# Reading side-chain swaps in an octanoyltransferase minibinder

The target is octanoyltransferase from Nitrosococcus oceani.

Target sequence: MDKRIPVGADTLRIRNLGLQDYDTVWQAMRDFTVRRDSATVDELWWVEHPPVFTLGLNGQECHLRDVGDIPVVRCDRGGQVTYHGPGQSIVYILVDLRRRALGVRQLVDALELSVVDLLQSYEIETERRANAPGVYVQGRKIASLGLRVRKGCCYHGLSLNVAMDLSPFYRIDPCGYSGMEVIDLKRLGMELPLADVQQNLSRYLVRRLGYSAPFYGEENRMIK

Starting binder sequence: MEAFLKSLLDYDPDYKVTEIKYDPERGIFHVYLVDPKGPFSFDLQPDPDADSEEYLFNVFIDF

Predicted structure:
Amino acid sequence: MDKRIPVGADTLRIRNLGLQDYDTVWQAMRDFTVRRDSATVDELWWVEHPPVFTLGLNGQECHLRDVGDIPVVRCDRGGQVTYHGPGQSIVYILVDLRRRALGVRQLVDALELSVVDLLQSYEIETERRANAPGVYVQGRKIASLGLRVRKGCCYHGLSLNVAMDLSPFYRIDPCGYSGMEVIDLKRLGMELPLADVQQNLSRYLVRRLGYSAPFYGEENRMIK
Amino acid sequence: MEAFLKSLLDYDPDYKVTEIKYDPERGIFHVYLVDPKGPFSFDLQPDPDADSEEYLFNVFIDF
């Protein structure tokens, strides 16, 4: 009987962390990524954030039109400016790419196609555009991604608009694109509990990323 | 640079790097490539704690 490679390589811990302060989770991801080693299990962290604008590596202040009372955080992900708020489901992707034998292009494809799979399961047609990254429904962006890879280990992740106040998106140029329109699942007629969407998307992520042994970890305890 | 990109993209062998732009004010390389799925890009920033040629840069990805 052939023994498999160590269990940690095929194992994925999935944490449902709920509503979390952006800076708190961001520092937790950095700490996880700095301290992890070859034995550390890969993780997915599901969160929502209170309203916040974030600027990634290429974010520019001129892409902020009218932020009002919403805080602005310059962070260390890829990308430009975006918005997070209640009803946007965010998954942070804490994966060792070398151990997974994944290239960065393969990682991005797996994440994007997992969202496509989910939307197809809701009978929602999607589009992807070579020169306009993201997942779109009839020209409106429903999912965004911004990642960082340090020493072969990824953090940050993707967002999916489930049922949220979209008005803050019109106070910025999201992802640096003036006039970008956004949408959520609720406006497409899918009024689903956020937990159900997260559970369903987790199954597609597990499959597309190639894990055979996903499990749920301790919830709502690591942050704060 | 070339050794790092080869290591980073080892699992995507059909790519072609089309351009690398350097931003000296931020110390960032903008890397553009194409593969059978179309154009793709990412940014590189030197990692001061690098301990091998495989890990010389932080990689930043947006789509």

All structures and binding outcomes here are computed predictions, and none comes from an experiment.

## The fourth strand and the surrounding loops

What happens when the binder's loop residue Gly38 goes to Tyr and its fourth-strand Asn58 to Lys?

Prediction: The modelled interaction gets much weaker, so the start remains the parent sequence, on which the next variant is built. Position 38 loses its backbone hydrogen bond to target Arg105, while Lys58 replaces a hydrogen bond to target Arg148 with a nearby like charge. Either swap could be responsible.

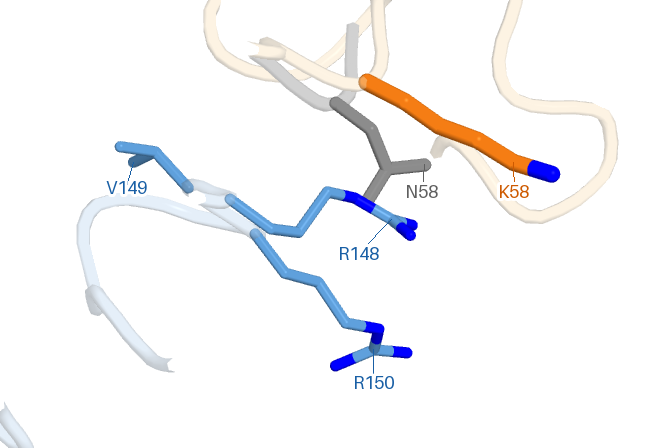
Asn58 to Lys, with the old side chain gray, the new one orange, and target Arg148, Val149 and Arg150 blue. The close-ups each come from a single predicted structure, whose polar contacts are dashed; a bond that most other predictions lack is treated as absent in the text.

How does the binder fare with two loop swaps, Tyr55 to Asn and Phe63 to Asn?

Prediction: Computed binding goes up, and both swaps enter the parent sequence. Asn55 stays against target Lys151 and adds a hydrogen bond to target Arg98. Asn63 still touches target Leu145 but gives up phenylalanine's other contacts. The new bond may help, though the two effects cannot be separated.

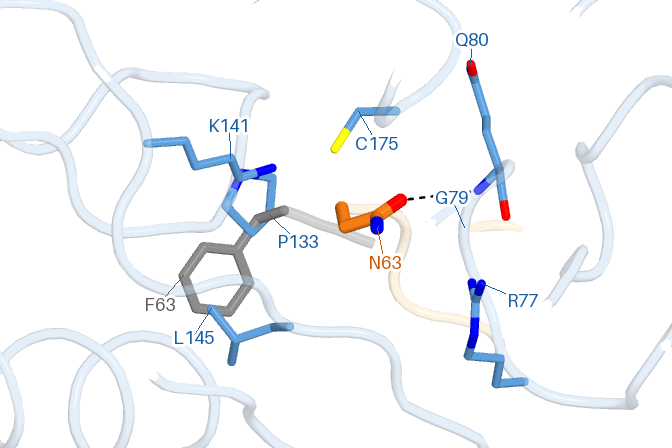
Phe63 to Asn, near target Gln80, Pro133, Lys141 and Leu145.

What follows from Tyr11 to Trp and Asp49 to Trp, both in binder loops?

Prediction: This variant is predicted to bind worse and is set aside. Trp11 preserves tyrosine's contacts, whereas Trp49 loses a salt bridge to target Arg150 and a backbone hydrogen bond to target Lys151. That suggests, without isolating it, a cost for removing the acid.

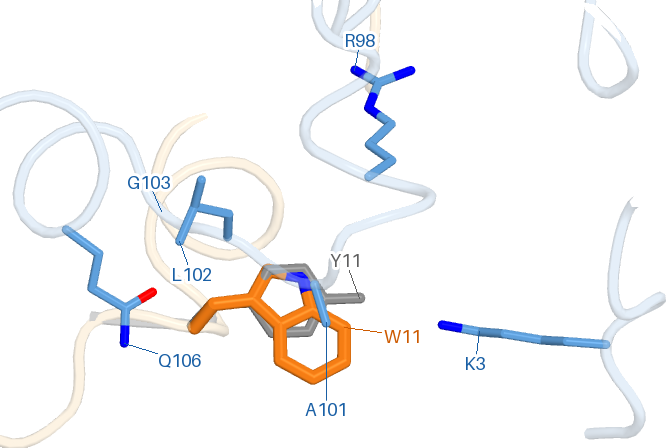
Tyr11 to Trp, beside target Ala101, Leu102 and Gln106.

What does Phe60 to Arg do in the binder's fourth strand?

Prediction: Predicted affinity is far lower, and Phe60 stays. Its ring lies against target Leu57, Arg77, Gly78 and Arg148, but arginine retains only Leu57 and Gly78. A positive side chain probably fits poorly between two target arginines.

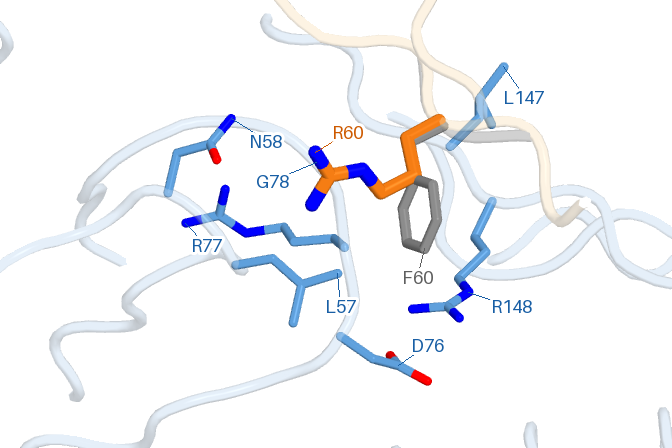
Phe60 to Arg, among target Leu57, Arg77, Gly78 and Arg148.

How does reversing a binder loop charge, Glu54 to Arg, play out?

Prediction: Computed binding is about level, and the swap is not kept. A salt bridge to target Arg98 becomes a like-charge pairing, but the backbone hydrogen bond and packing there survive and may matter more.

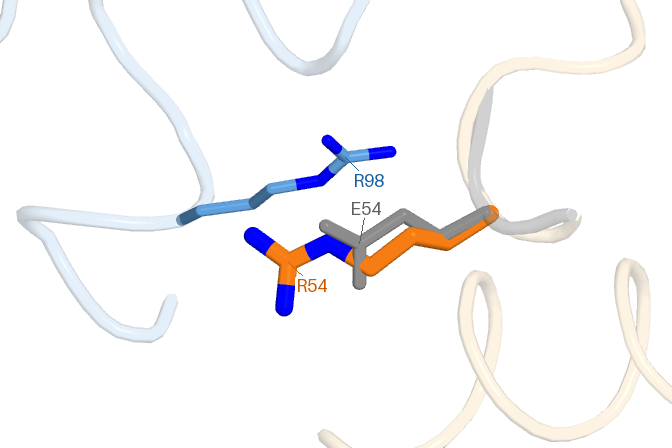
Glu54 to Arg, beside target Arg98.

What about Asp62 to Gly, in the binder's tail?

Prediction: The modelled interaction gets stronger, and Gly62 joins the parent sequence. Hydrogen bonds to target Asn58 and Gly79 disappear, and glycine only grazes the surface, but binder Asn63 now reaches target Pro133. A more flexible tail may let that last residue settle.

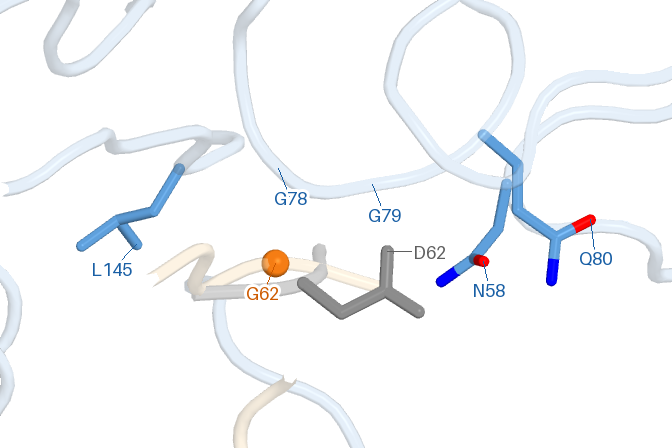
Asp62 to Gly, near target Asn58, Gly78, Gly79 and Leu145.

What comes of adding a hydroxyl to the binder's fourth strand with Phe60 to Tyr?

Prediction: Predicted affinity hardly moves, so Phe60 remains. Tyrosine keeps all the ring's contacts, and its extra hydrogen bond to target Arg148 brings no evident benefit. The aromatic ring seems to be what counts.

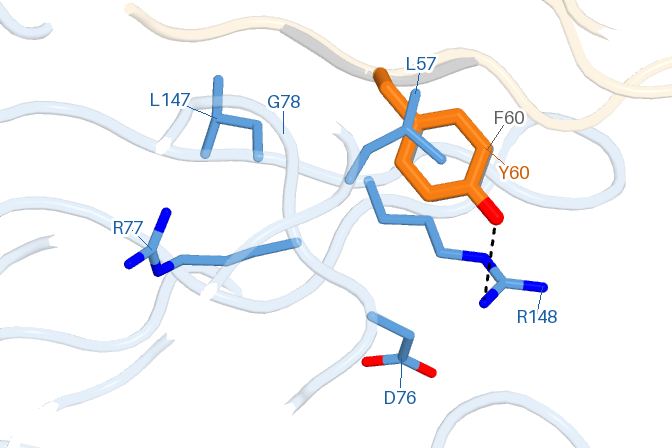
Phe60 to Tyr, among target Leu57, Asp76, Arg77 and Arg148.

How does the binder respond to Asn55 to Leu, in the loop before that strand?

Prediction: There is a predicted loss of binding, and Asn55 stays. Leucine touches target Arg98 and Lys151, but its side chain cannot hydrogen-bond to Arg98. Binder Asp51 also loses its salt bridge to target Lys151. This charged patch appears to prefer a polar partner.

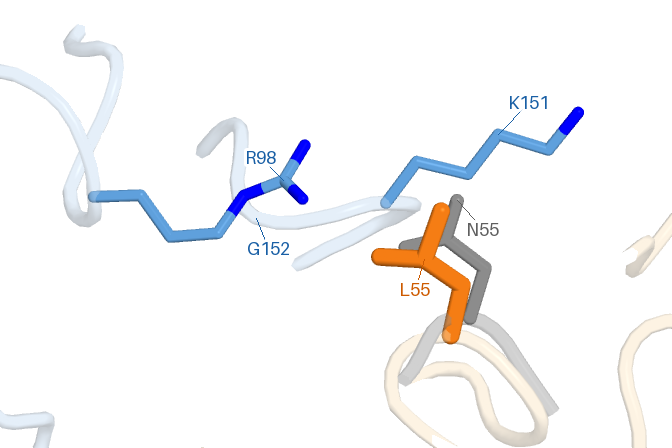
Asn55 to Leu, near target Arg98 and Lys151.

## The periphery and the third strand

What is the effect of Ala3 to Arg in the binder's helix, together with Pro36 to Asp in a loop?

Prediction: The modelled interaction is essentially unchanged, and neither swap is kept. Neither position makes lasting contact with the target before or after.

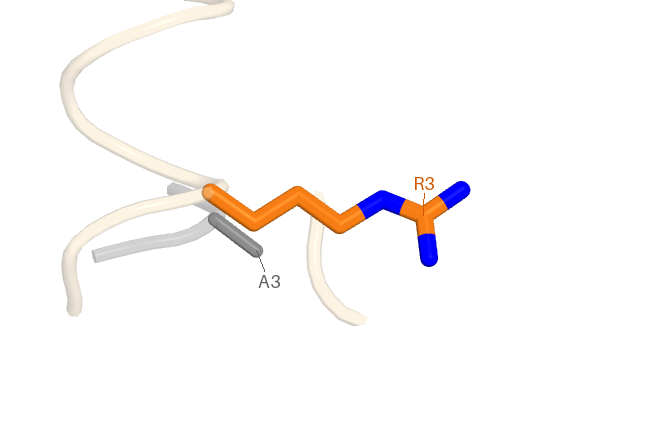
Ala3 to Arg, with no target residue close enough to draw.

What does Gln45 to Arg do in the binder's third strand?

Prediction: Computed binding holds steady, and the parent sequence stands. Glutamine merely brushes target Leu57, so there is little to lose. Arginine sits near target Arg148, apparently without much penalty for the like charge.

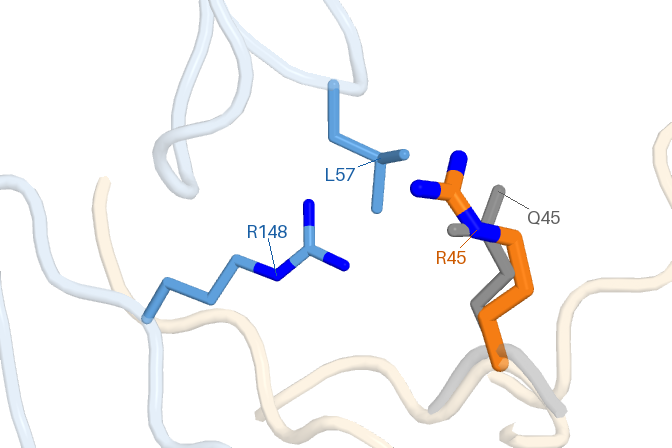
Gln45 to Arg, near target Leu57 and Arg148.

What if Asp43 to Leu, in the same strand, accompanies the loop swap Asn55 to Asp?

Prediction: The variant is predicted to bind about equally well and is not adopted. Leu43 still touches target Leu57 but loses a hydrogen bond to target Asn58. Asp55 forms a salt bridge with target Arg98, while binder Asp49 loses one with target Arg150. These changes may cancel.

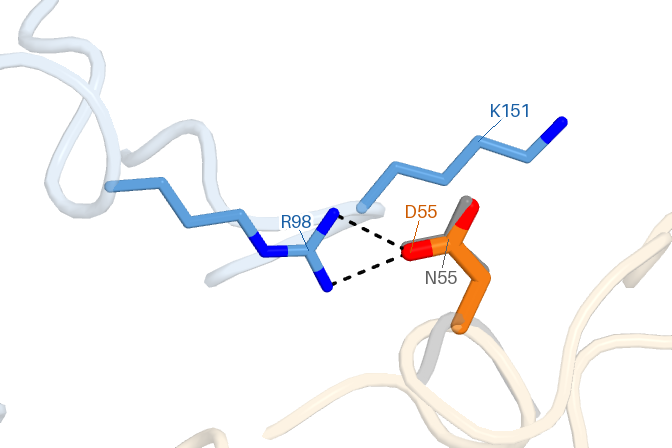
Asn55 to Asp, near target Arg98 and Lys151.

## The loop after the helix, and the fourth strand

How does the binder fare with Tyr11 to Asp in the loop after its helix, plus Phe57 to Tyr in its fourth strand?

Prediction: Predicted affinity is similar, and neither swap carries forward. Asp11 loses contact with target Lys3 and Leu102 but still touches target Ala101 and keeps the backbone hydrogen bond to target Gln106. Either ring at position 57 only skims target Val149.

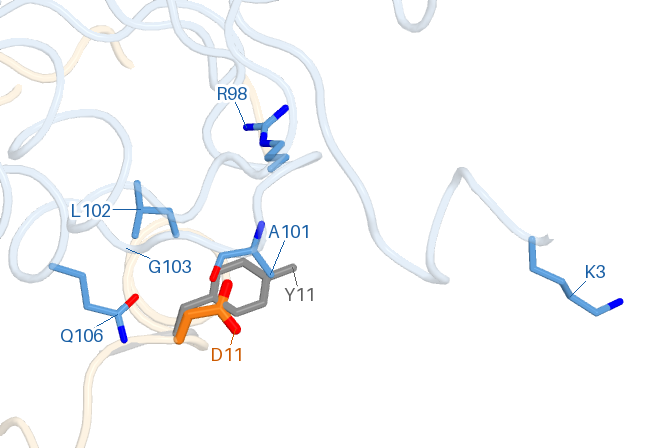
Tyr11 to Asp, near target Lys3, Ala101, Leu102 and Gln106.

What happens with Tyr15 to Leu, further along that binder loop?

Prediction: The result is a predicted gain in binding, and Leu15 enters the parent sequence. Tyrosine has no stable target contact, whereas leucine rests against target Arg105, plausibly along the nonpolar part of its side chain. This seems to outweigh a lost contact between binder Leu8 and target Val104.

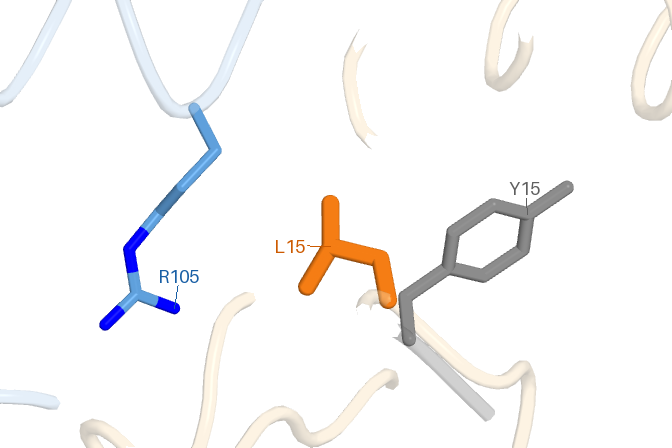
Tyr15 to Leu, beside target Arg105.

What does Tyr11 to Asp do alone, in this parent sequence?

Prediction: Computed binding goes down, so Tyr11 stays. Asp11 makes no lasting target contact, and neighbouring binder Asp12 loses hydrogen bonds to the backbone of target Val104 and Arg105. The earlier, neutral variant has tyrosines at positions 15 and 57, so this swap's effect appears to depend on the surrounding sequence.

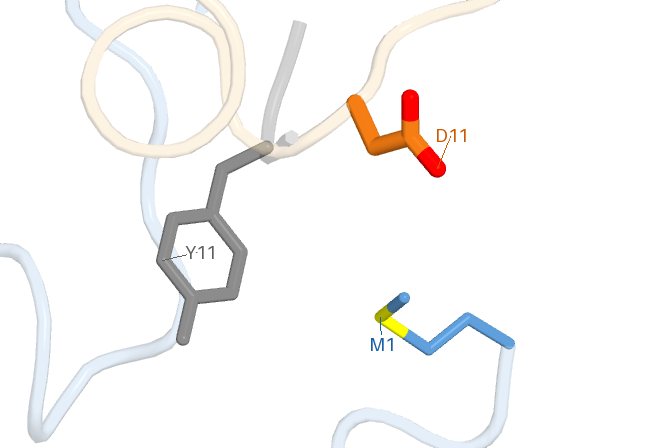
Tyr11 to Asp, with the old binder laid onto the new pose and target Met1 drawn.

And Asp12 to Val, at the next binder loop position?

Prediction: The variant is predicted to bind far worse, and Asp12 is retained. Aspartate hydrogen-bonds to the backbone of target Val104, Arg105 and Gln106, probably capping the start of a helix, where exposed amide groups suit a negative charge. Valine cannot do this and touches only Gln106.

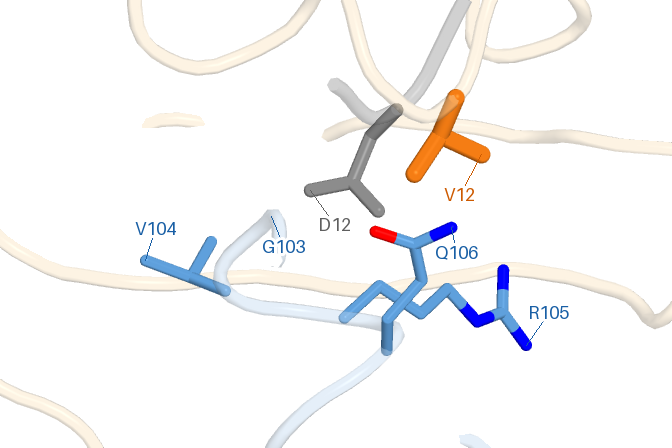
Asp12 to Val, beside target Gly103, Val104, Arg105 and Gln106.

How does Tyr11 to His play out in the same loop?

Prediction: The modelled interaction is about as strong as before, and Tyr11 remains. Histidine preserves the packing against target Ala101 and Leu102 and the backbone hydrogen bond to target Gln106, so a smaller ring seems sufficient.

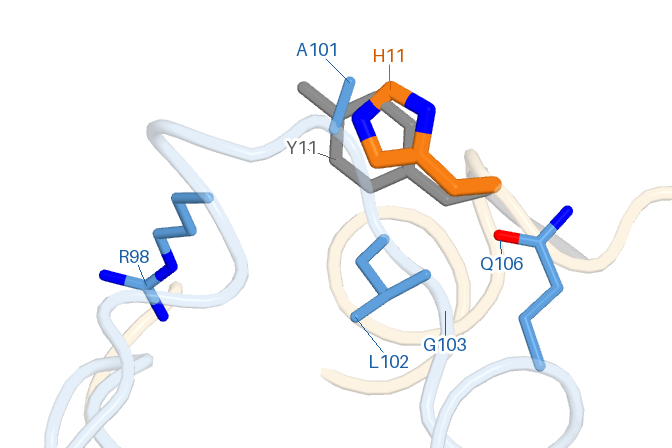
Tyr11 to His, beside target Ala101, Leu102 and Gln106.

What follows from Asn58 to Asp in the binder's fourth strand?

Prediction: Predicted affinity changes little, and the swap is not kept. Asp58 forms salt bridges with target Arg148 and Arg150, but binder Asp49 and Asp51 lose bonds to target Lys151, and binder Gly38 loses its bond to target Arg105. The losses may offset the new attraction.

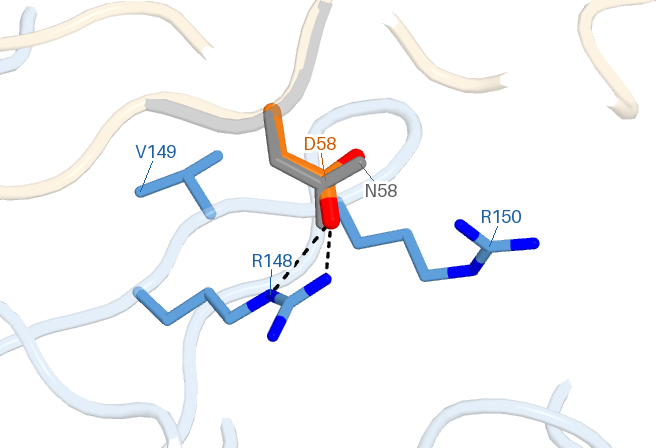
Asn58 to Asp, beside target Arg148, Val149 and Arg150.

## The whole interface

The best design combines Tyr15 to Leu, Tyr55 to Asn, Asp62 to Gly and Phe63 to Asn, and is predicted to bind far better than the start.

Final binder sequence: MEAFLKSLLDYDPDLKVTEIKYDPERGIFHVYLVDPKGPFSFDLQPDPDADSEENLFNVFIGN

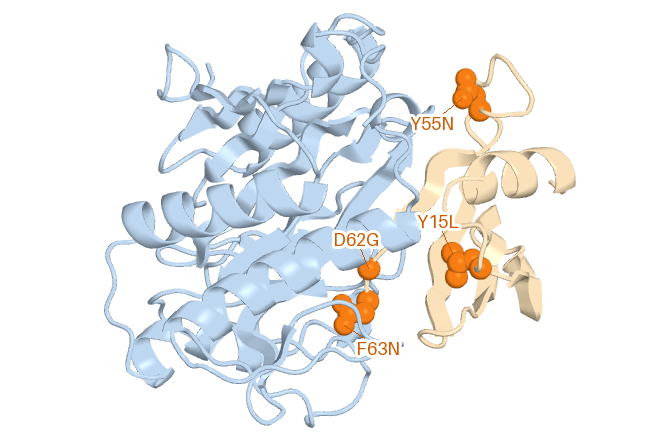
The final complex, with the target pale blue, the binder pale orange, and side chains that differ from the start as orange spheres.

In the modelled complex, binder Val59 and Ile61 pair backbone to backbone with target Val149 and Leu147, while binder Phe40 and Phe42 cover target Val104. No variant tests these four binder positions.

Among tested positions, the predictions most clearly favor aspartate at 12, against the target helix backbone, and an aromatic ring at 60. They also favor leucine at 15, a small polar residue at 55 and glycine at 62, with a ring the safer choice at 11. Binder Asn63 ends up hydrogen-bonded to target Gln80, Pro133 and Lys141, though it is never tested alone.

The predictions argue against valine at 12, leucine at 55 and arginine at 60. Paired swaps also cast doubt on bulky residues at 38 and 49 and on lysine at 58. The target's arginine-rich surface accommodates acidic and neutral polar partners, but added salt bridges do not necessarily raise predicted affinity.